Editing a minibinder against a bacterial four-helix bundle protein

The target is a four-helix bundle protein from bacteria. The binding site is mostly helical, running from N58, F61 and I62 past T69 to R76 and Y80, with V11, T102, L105 and F108 alongside.

Target sequence: MAVKKFEDLLVWQKAQDFAVAIYQNFSDSRDYSFKDQILRASISISNNIAEGLDRSTNPDFISFLYFATSSNSEVRSMLYLSKRLNFFWTLKRHPNLLNNQTKFLKCFSGSYNQ

The binder has 71 residues and meets the target mainly through its second helix.

Starting binder sequence: GGISPANQAEIAALQAEIAALEKKKASLVQQLHEMGETDADRFDVLRTGLKIMATMNEIFLDKARIYELRQ

Computed backbone of the complex, before any changes:
Amino acid sequence: MAVKKFEDLLVWQKAQDFAVAIYQNFSDSRDYSFKDQILRASISISNNIAEGLDRSTNPDFISFLYFATSSNSEVRSMLYLSKRLNFFWTLKRHPNLLNNQTKFLKCFSGSYNQ
Amino acid sequence: GGISPANQAEIAALQAEIAALEKKKASLVQQLHEMGETDADRFDVLRTGLKIMATMNEIFLDKARIYELRQ
């Protein structure tokens, strides 16, 4: 079996990079409930992918992929809400977070695996 | 008042793209289901799941763009 190491490393690395970007962009926020929720959802994307890869059956793996999908949707929703609620500070501090999530997901969509 | 002809054309194009993406997503979900029933290669399972996630994001962005064009 050929190991697709670069794709697995890339997707995990990119998910981790995204979580770091979230942490850095909300580190100064005093909305601790929002910050805690978005950071936990961001970390869960890469954690669920990694945990799913360790499962022994494909149905278990697929369950973890759907958990990662749900976490990604939560981050997307929270970024959009953040933009609407804190338009002034969010644009000033975090102008590219939504675009970065899109770039992250486009990397996953198979630009490397056509 | 009203939505400009240019914005109406963009909305129609986005709606067609959303319909195509929903069809793509449904096909990928079915493929992933079949992989769960057949010992498919782990990396093919991963790739298919990631394509679903990316497709959902594209649909969301198109819908958000339509919302903006209607403002």

Nothing here is measured: the structures are computed, and each effect on binding is a judgment drawn from a model's assessment of the interface. Every trial applies a pair of binder edits to the working design, the best one so far, and is compared with it.

1. What follows from N57→H and A64→E, where N57 rests against target L105 and A64 against target Y80? Predicted affinity is about the same, so the starting binder remains the working design. H57 hydrogen-bonds to target R76 and T102 and lies against Q101 and L105, while E64 keeps Y80 and forms a salt bridge with target R84. These exposed polar contacts may only repay the cost of displacing water.

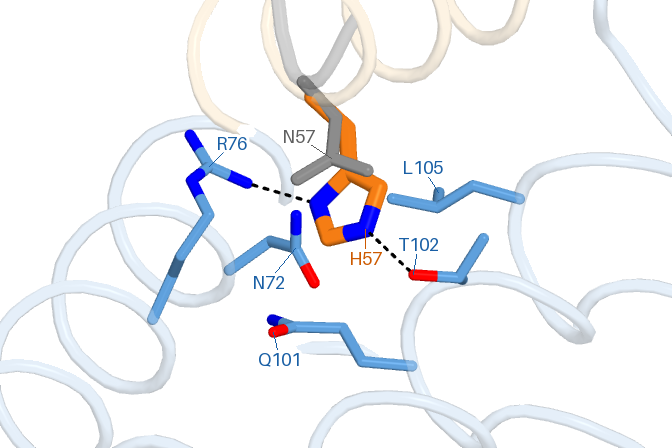
N57→H near target N72, R76, Q101, T102 and L105, with the old side chain gray, the new one orange and target residues blue. Throughout, dashed lines are the polar contacts of just the one model drawn; the text counts only contacts that most of the models share.

2. G36, in the first helix, grazes target N58, P59 and I62, and E68 grazes target Y80. How do G36→F and E68→L fare? Computed binding goes down sharply, and the binder has no reliable placement. A ring may not fit where glycine ends the helix, though the loss of the charge at 68 could also matter.

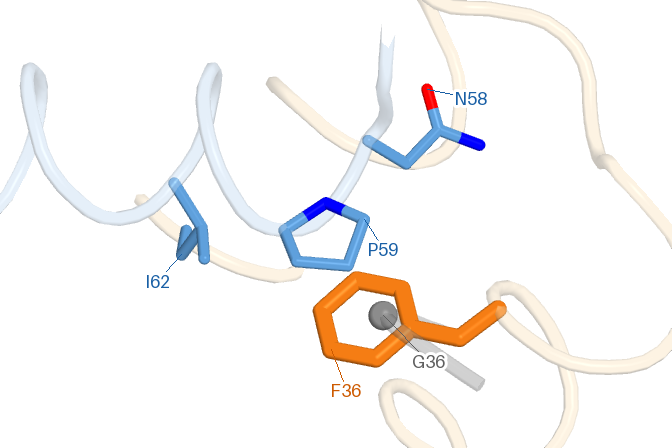
G36→F beside target N58, P59 and I62.

3. What about D44→W and F60→Q, when D44 has no consistent partner and F60 lies on target R76 and Y80? Predicted binding hardly moves, and the working design stays. W44 finds no lasting contact either, and Q60 only brushes R76. Binder L46 gains contact with target L9. The ring at 60 appears to contribute less than its contacts suggest.

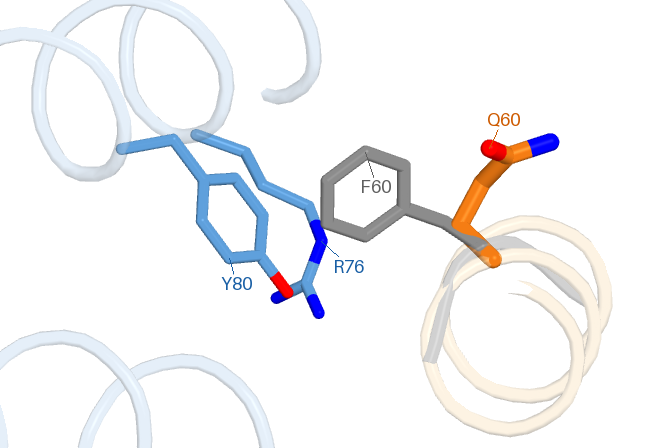
F60→Q with target R76 and Y80.

4. R42 hydrogen-bonds to target N58 and the backbone of G52, R55 and S56, and leans on F61; K51 just reaches target S109. What do R42→E and K51→L do? They are expected to hurt badly, leaving the complex uncertain. Glutamate cannot donate arginine's hydrogen bonds and offers little nonpolar surface in exchange, a plausible cause that cannot be separated from the edit at 51.

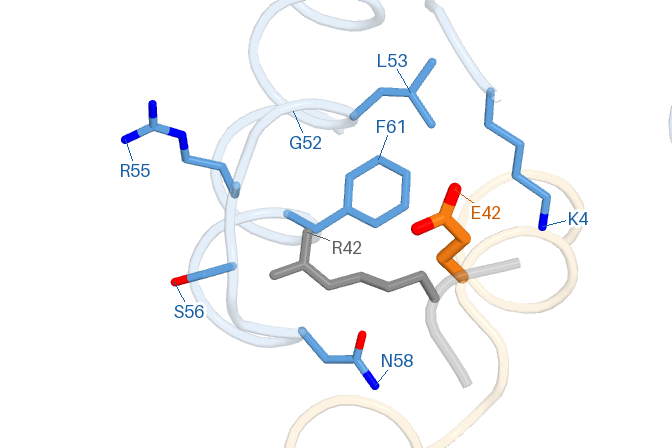
R42→E among target K4, G52, L53, R55, S56, N58 and F61.

5. Loop residue D39 lightly touches target N58, near the hydrogen bonds of R42. How does the binder take D39→E with R42→D? It becomes a far poorer predicted binder, with no dependable pose. Since the edit at 39 is conservative, suspicion falls on the short acid at 42, probably ill suited to backbone carbonyls and the ring of target F61.

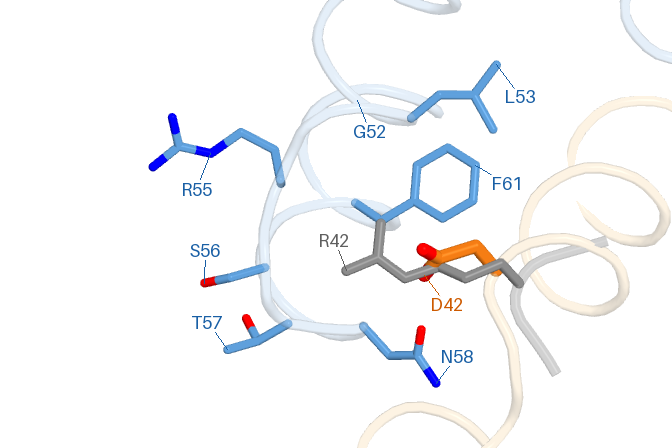
R42→D overlaid at target G52, L53, R55, S56, T57, N58 and F61.

6. What happens with L46→K and N57→Y, given that L46 sits on target F61 and N57 on target L105? Predicted affinity is much lower, and no convincing complex emerges. Lysine would carry a charge into a largely hydrophobic patch, and tyrosine may be too bulky at 57.

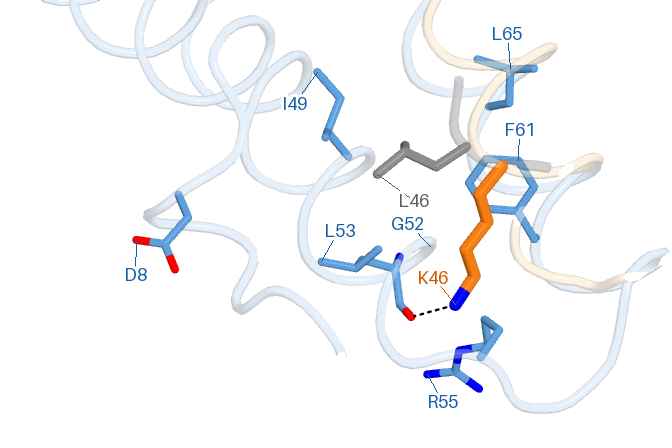
L46→K near target D8, I49, G52, L53, R55, F61 and L65.

7. V29 skims target Y66, while A54 nestles against target L105 and S109. What is the effect of V29→L and A54→L? Computed binding goes down. L29 still only skims Y66, and L54 retains S109 but loses L105. Binder N57 also leaves L105, although L46 gains target L53. The larger side chain at 54 may prop the helix away from the target.

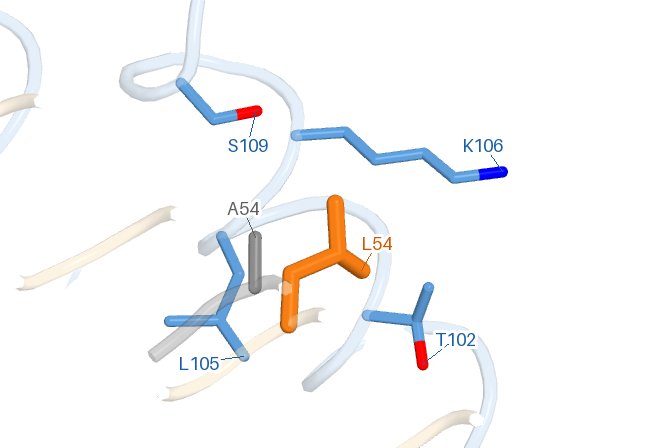
A54→L with target T102, L105, K106 and S109.

8. How do V45→Y and L61→F turn out, where binder V45 fits against target F61 and I62 and binder L61 meets target T102? The pair is expected to hurt greatly, and the binder's position becomes doubtful. Both edits put aromatic rings where smaller aliphatic groups already make contact, so crowding at either place is a reasonable guess.

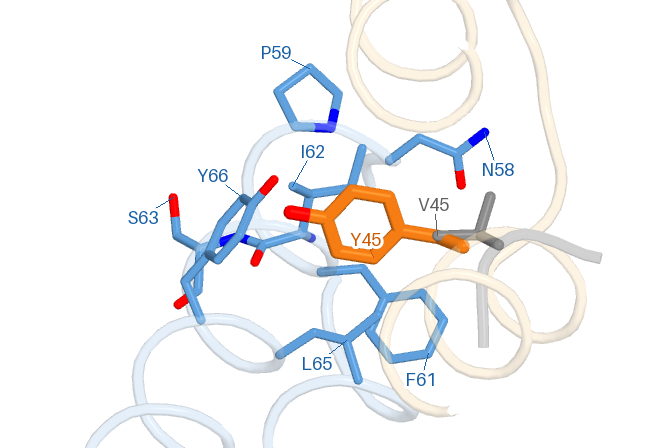
V45→Y overlaid at target N58, P59, F61, I62, S63, L65 and Y66.

9. G36 lies at the edge of target N58, P59 and I62, and R42 bonds to the backbone close by. What comes of G36→I and R42→H? The result is a much poorer predicted binder that lacks a trustworthy pose. Branched isoleucine may strain the turn out of the first helix. Histidine probably has neither the reach for arginine's bonds nor enough hydrophobic surface to replace them.

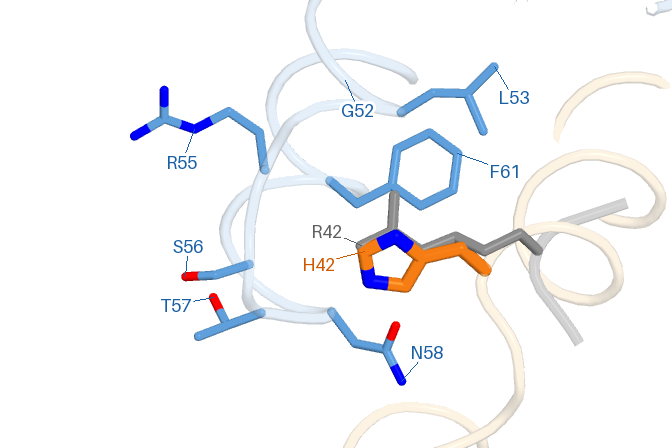
R42→H beside target G52, L53, R55, S56, T57, N58 and F61.

10. With F43 against target D8 and L46 against target F61, what do F43→V and L46→M bring? Predicted affinity is lower. V43 makes only glancing contact with target E7, while M46 touches D8, V11 and F61. Elsewhere, binder R47 forms a salt bridge with E7, R42 bonds to the backbone of target T57 and L50 meets target S109, but N57 loses L105. The gains apparently do not offset the lost ring or the shifted fit.

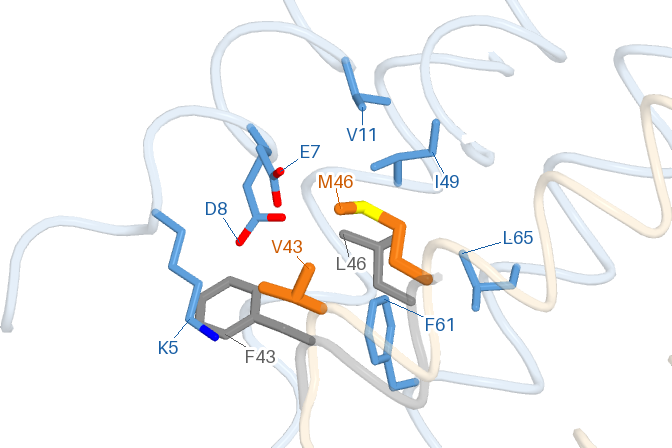
L46→M and F43→V with target K5, E7, D8, V11, I49, F61 and L65.

11. V45 covers target F61 and I62, and A54 sits close to target L105 and S109. Where do V45→N and A54→P lead? Computed binding falls steeply, with no clear docking arrangement. Asparagine sets a polar amide against hydrophobic side chains, and proline tends to break a helix, so either could be responsible.

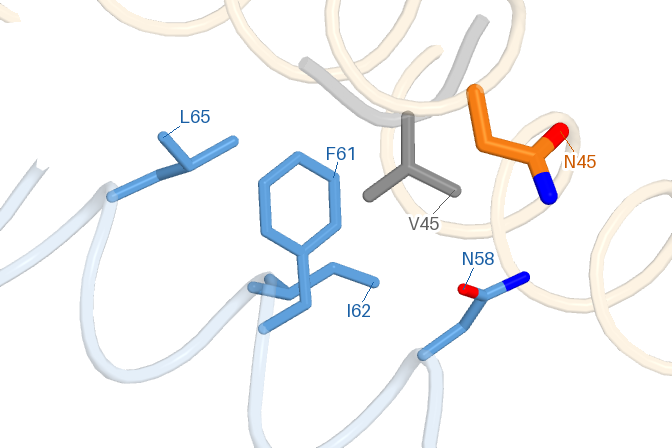
V45→N near target N58, F61, I62 and L65.

12. What of R47→T and I52→V, when R47 only brushes target K4, E7 and N113 and I52 brushes target Y66? These edits are expected to hurt. T47 grazes target Y112, and V52 has no regular contact. Binder F43 gains Y112, L46 gains target L9, and Y67 hydrogen-bonds to target R84. The contacts do not explain the decline, though both new residues are relatively weak helix formers.

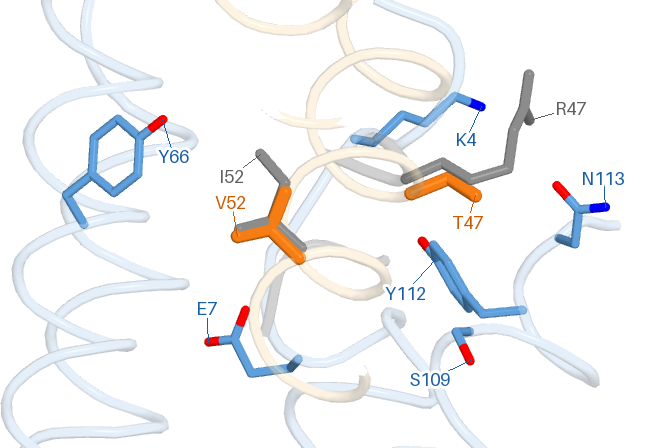
R47→T and I52→V with target K4, E7, Y66, S109, Y112 and N113.

13. R47 has just those faint contacts, whereas F60 spans target R76 and Y80. How does the design respond to R47→Q and F60→W? It is a poorer predicted binder. Q47 has no stable partner, W60 keeps R76 without Y80, and binder N57 slips off target L105. Tryptophan may fit awkwardly, but trials 12 and 13 both remove R47, which could matter more than it appears to.

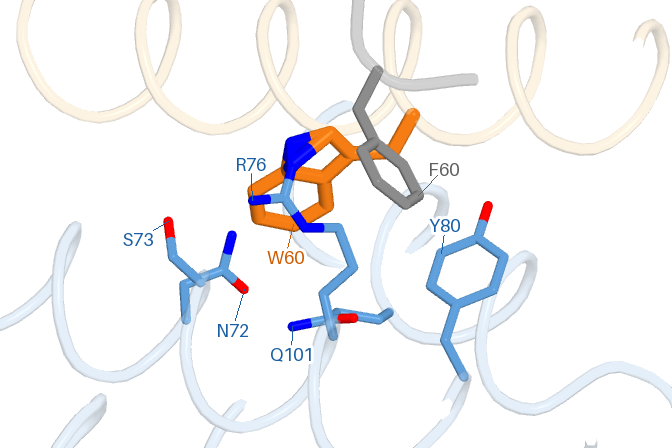
F60→W among target N72, S73, R76, Y80 and Q101.

14. What results from F43→Y and L46→V, replacing the residues that touch target D8 and F61 respectively? Predicted affinity drops a long way, and the binding mode is unresolved. Valine may be too short to fill leucine's place against F61, although the added hydroxyl at 43 could contribute.

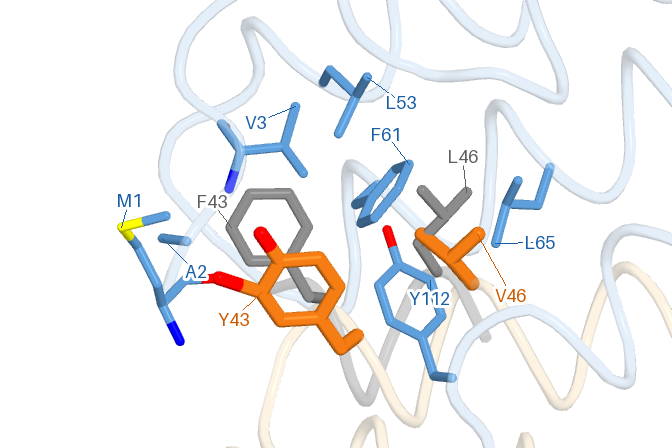
F43→Y and L46→V with target M1, A2, V3, L53, F61, L65 and Y112.

15. G36 has slight contact with target N58, P59 and I62, as does E68 with target Y80. What do G36→E and E68→Q change? Computed binding goes down substantially. E36 settles on P59 and I62, and Q68 has no persistent contact. Binder M56, N57 and F60 gain target R76, T102 and L98 respectively, while R42 loses its bond to target G52 and N57 leaves L105. A side chain at 36, here an acid against nonpolar residues, may displace the binder, though the effect of 68 is not isolated.

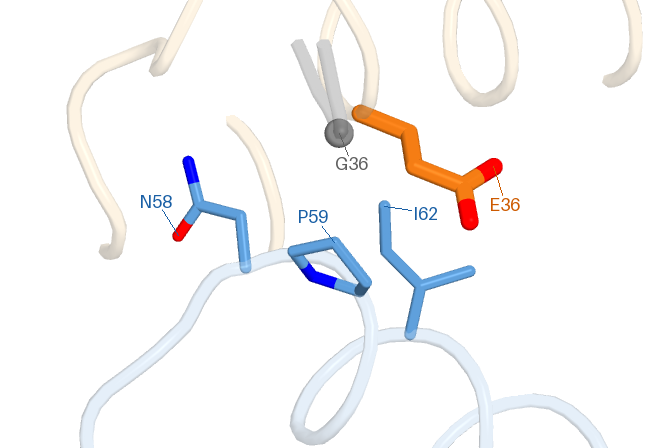
G36→E beside target N58, P59 and I62.

16. R42 bonds to target G52, R55, S56 and N58 and touches F61, while L50 lies against target V11 and F108. How do R42→W and L50→V fare? Predicted affinity is higher, and this becomes the working design. W42 gives up the hydrogen bonds and rests on target K4, L9 and L53; V50 just reaches V11. Binder L46 gains L9 and V11, the M35 backbone bonds to target N58, and N57 loses target L105. Unlike the acids or histidine, tryptophan seems to offer enough nonpolar surface to replace arginine, and the smaller valine may let the helix settle.

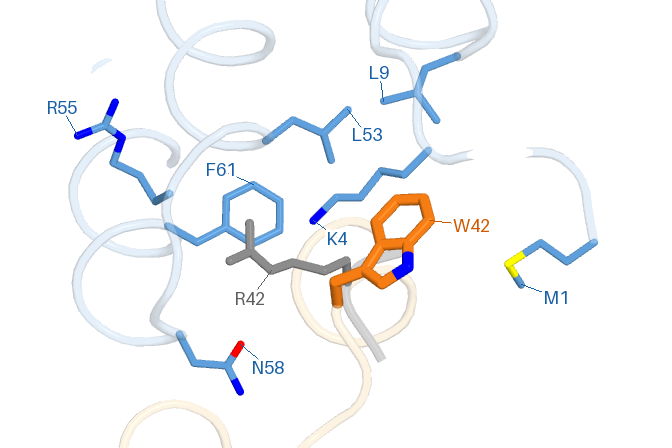
R42→W with target M1, K4, L9, L53, R55, N58 and F61.

17. In the working design, M56 lies on target T69 and N57 now hydrogen-bonds to target N72 and R76. What follows from M56→K and N57→D? The pair is expected to help, and both edits join W42 and V50 in the working design. K56 keeps the T69 contact. D57 holds the bond to N72, touches target T102 and makes a salt bridge with R76. That charge pairing, unavailable to histidine or tyrosine, is the likely benefit, though K56 may share in it.

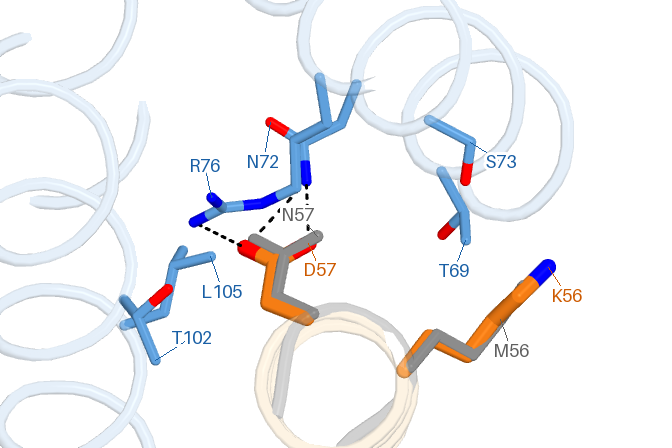
N57→D and M56→K in an overlay with target T69, N72, S73, R76, T102 and L105.

18. V45 still sits on target F61 and I62, and E68 now forms a salt bridge with target K83. What is the effect of V45→N and E68→I? The variant is a far poorer predicted binder and cannot be placed with confidence. It puts a polar group on a hydrophobic surface and removes a charge pair, and either could be costly.

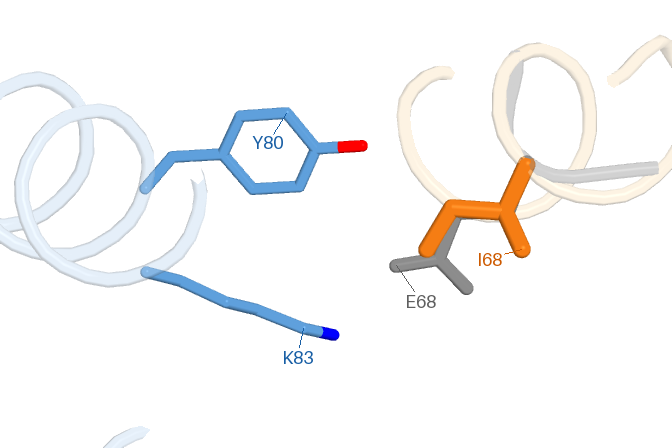
E68→I overlaid at target Y80 and K83.

19. What about M53→E and E68→A, where M53 nests among target A68, T69, N72 and L105 and binder E68 pairs with target K83? Computed binding goes down heavily, and the model finds no secure pose. Glutamate would probably bury an unpaired charge in the middle of the interface, while alanine cannot make the salt bridge.

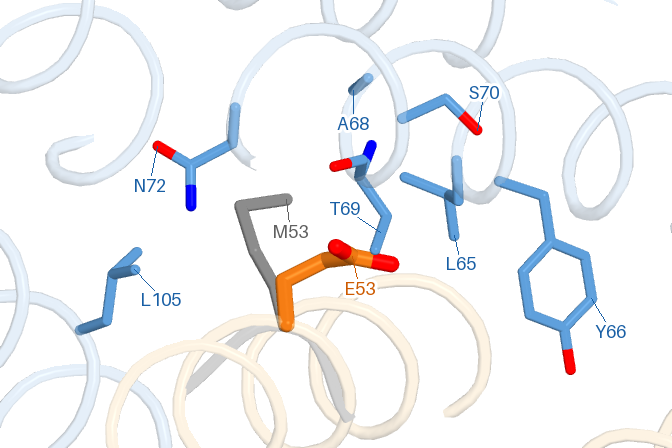
M53→E overlaid among target L65, Y66, A68, T69, S70, N72 and L105.

The best design overall comes from trial 17 and carries R42→W, L50→V, M56→K and N57→D. Its interface is confidently modelled, and its predicted binding is far better than that of the starting binder.

Final binder sequence: GGISPANQAEIAALQAEIAALEKKKASLVQQLHEMGETDADWFDVLRTGVKIMATKDEIFLDKARIYELRQ

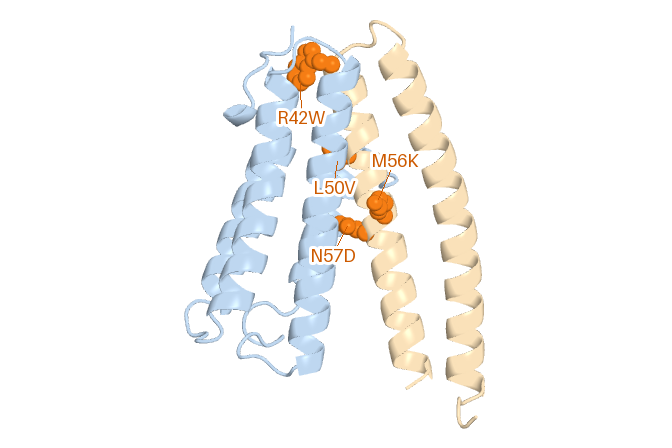
The whole final complex, with the target pale blue, the binder pale orange and the side chains that differ from the start as orange spheres.

For this target, the predictions favor a helix with closely fitted hydrophobic side chains along one stretch and complementary charges farther along. Binder W42 covers target K4, L9 and L53, compact V45 meets F61 and I62, and L46 and V50 fill the surface around V11 and F108. Nonpolar M53 and small A54 sit against target L105. Beyond them, binder D57, E58 and E68 pair with target R76, K106 and K83 respectively, while binder backbone groups near the loop bond to target N58.

The predictions lean against acids or histidine at binder position 42, polar or bulky groups at 45, charges at 46 and 53, and leucine or proline at 54. They also favor keeping G36, F43, R47 and E68, whereas position 44 seems tolerant. Because all the edits come in pairs, each single-position preference remains an inference.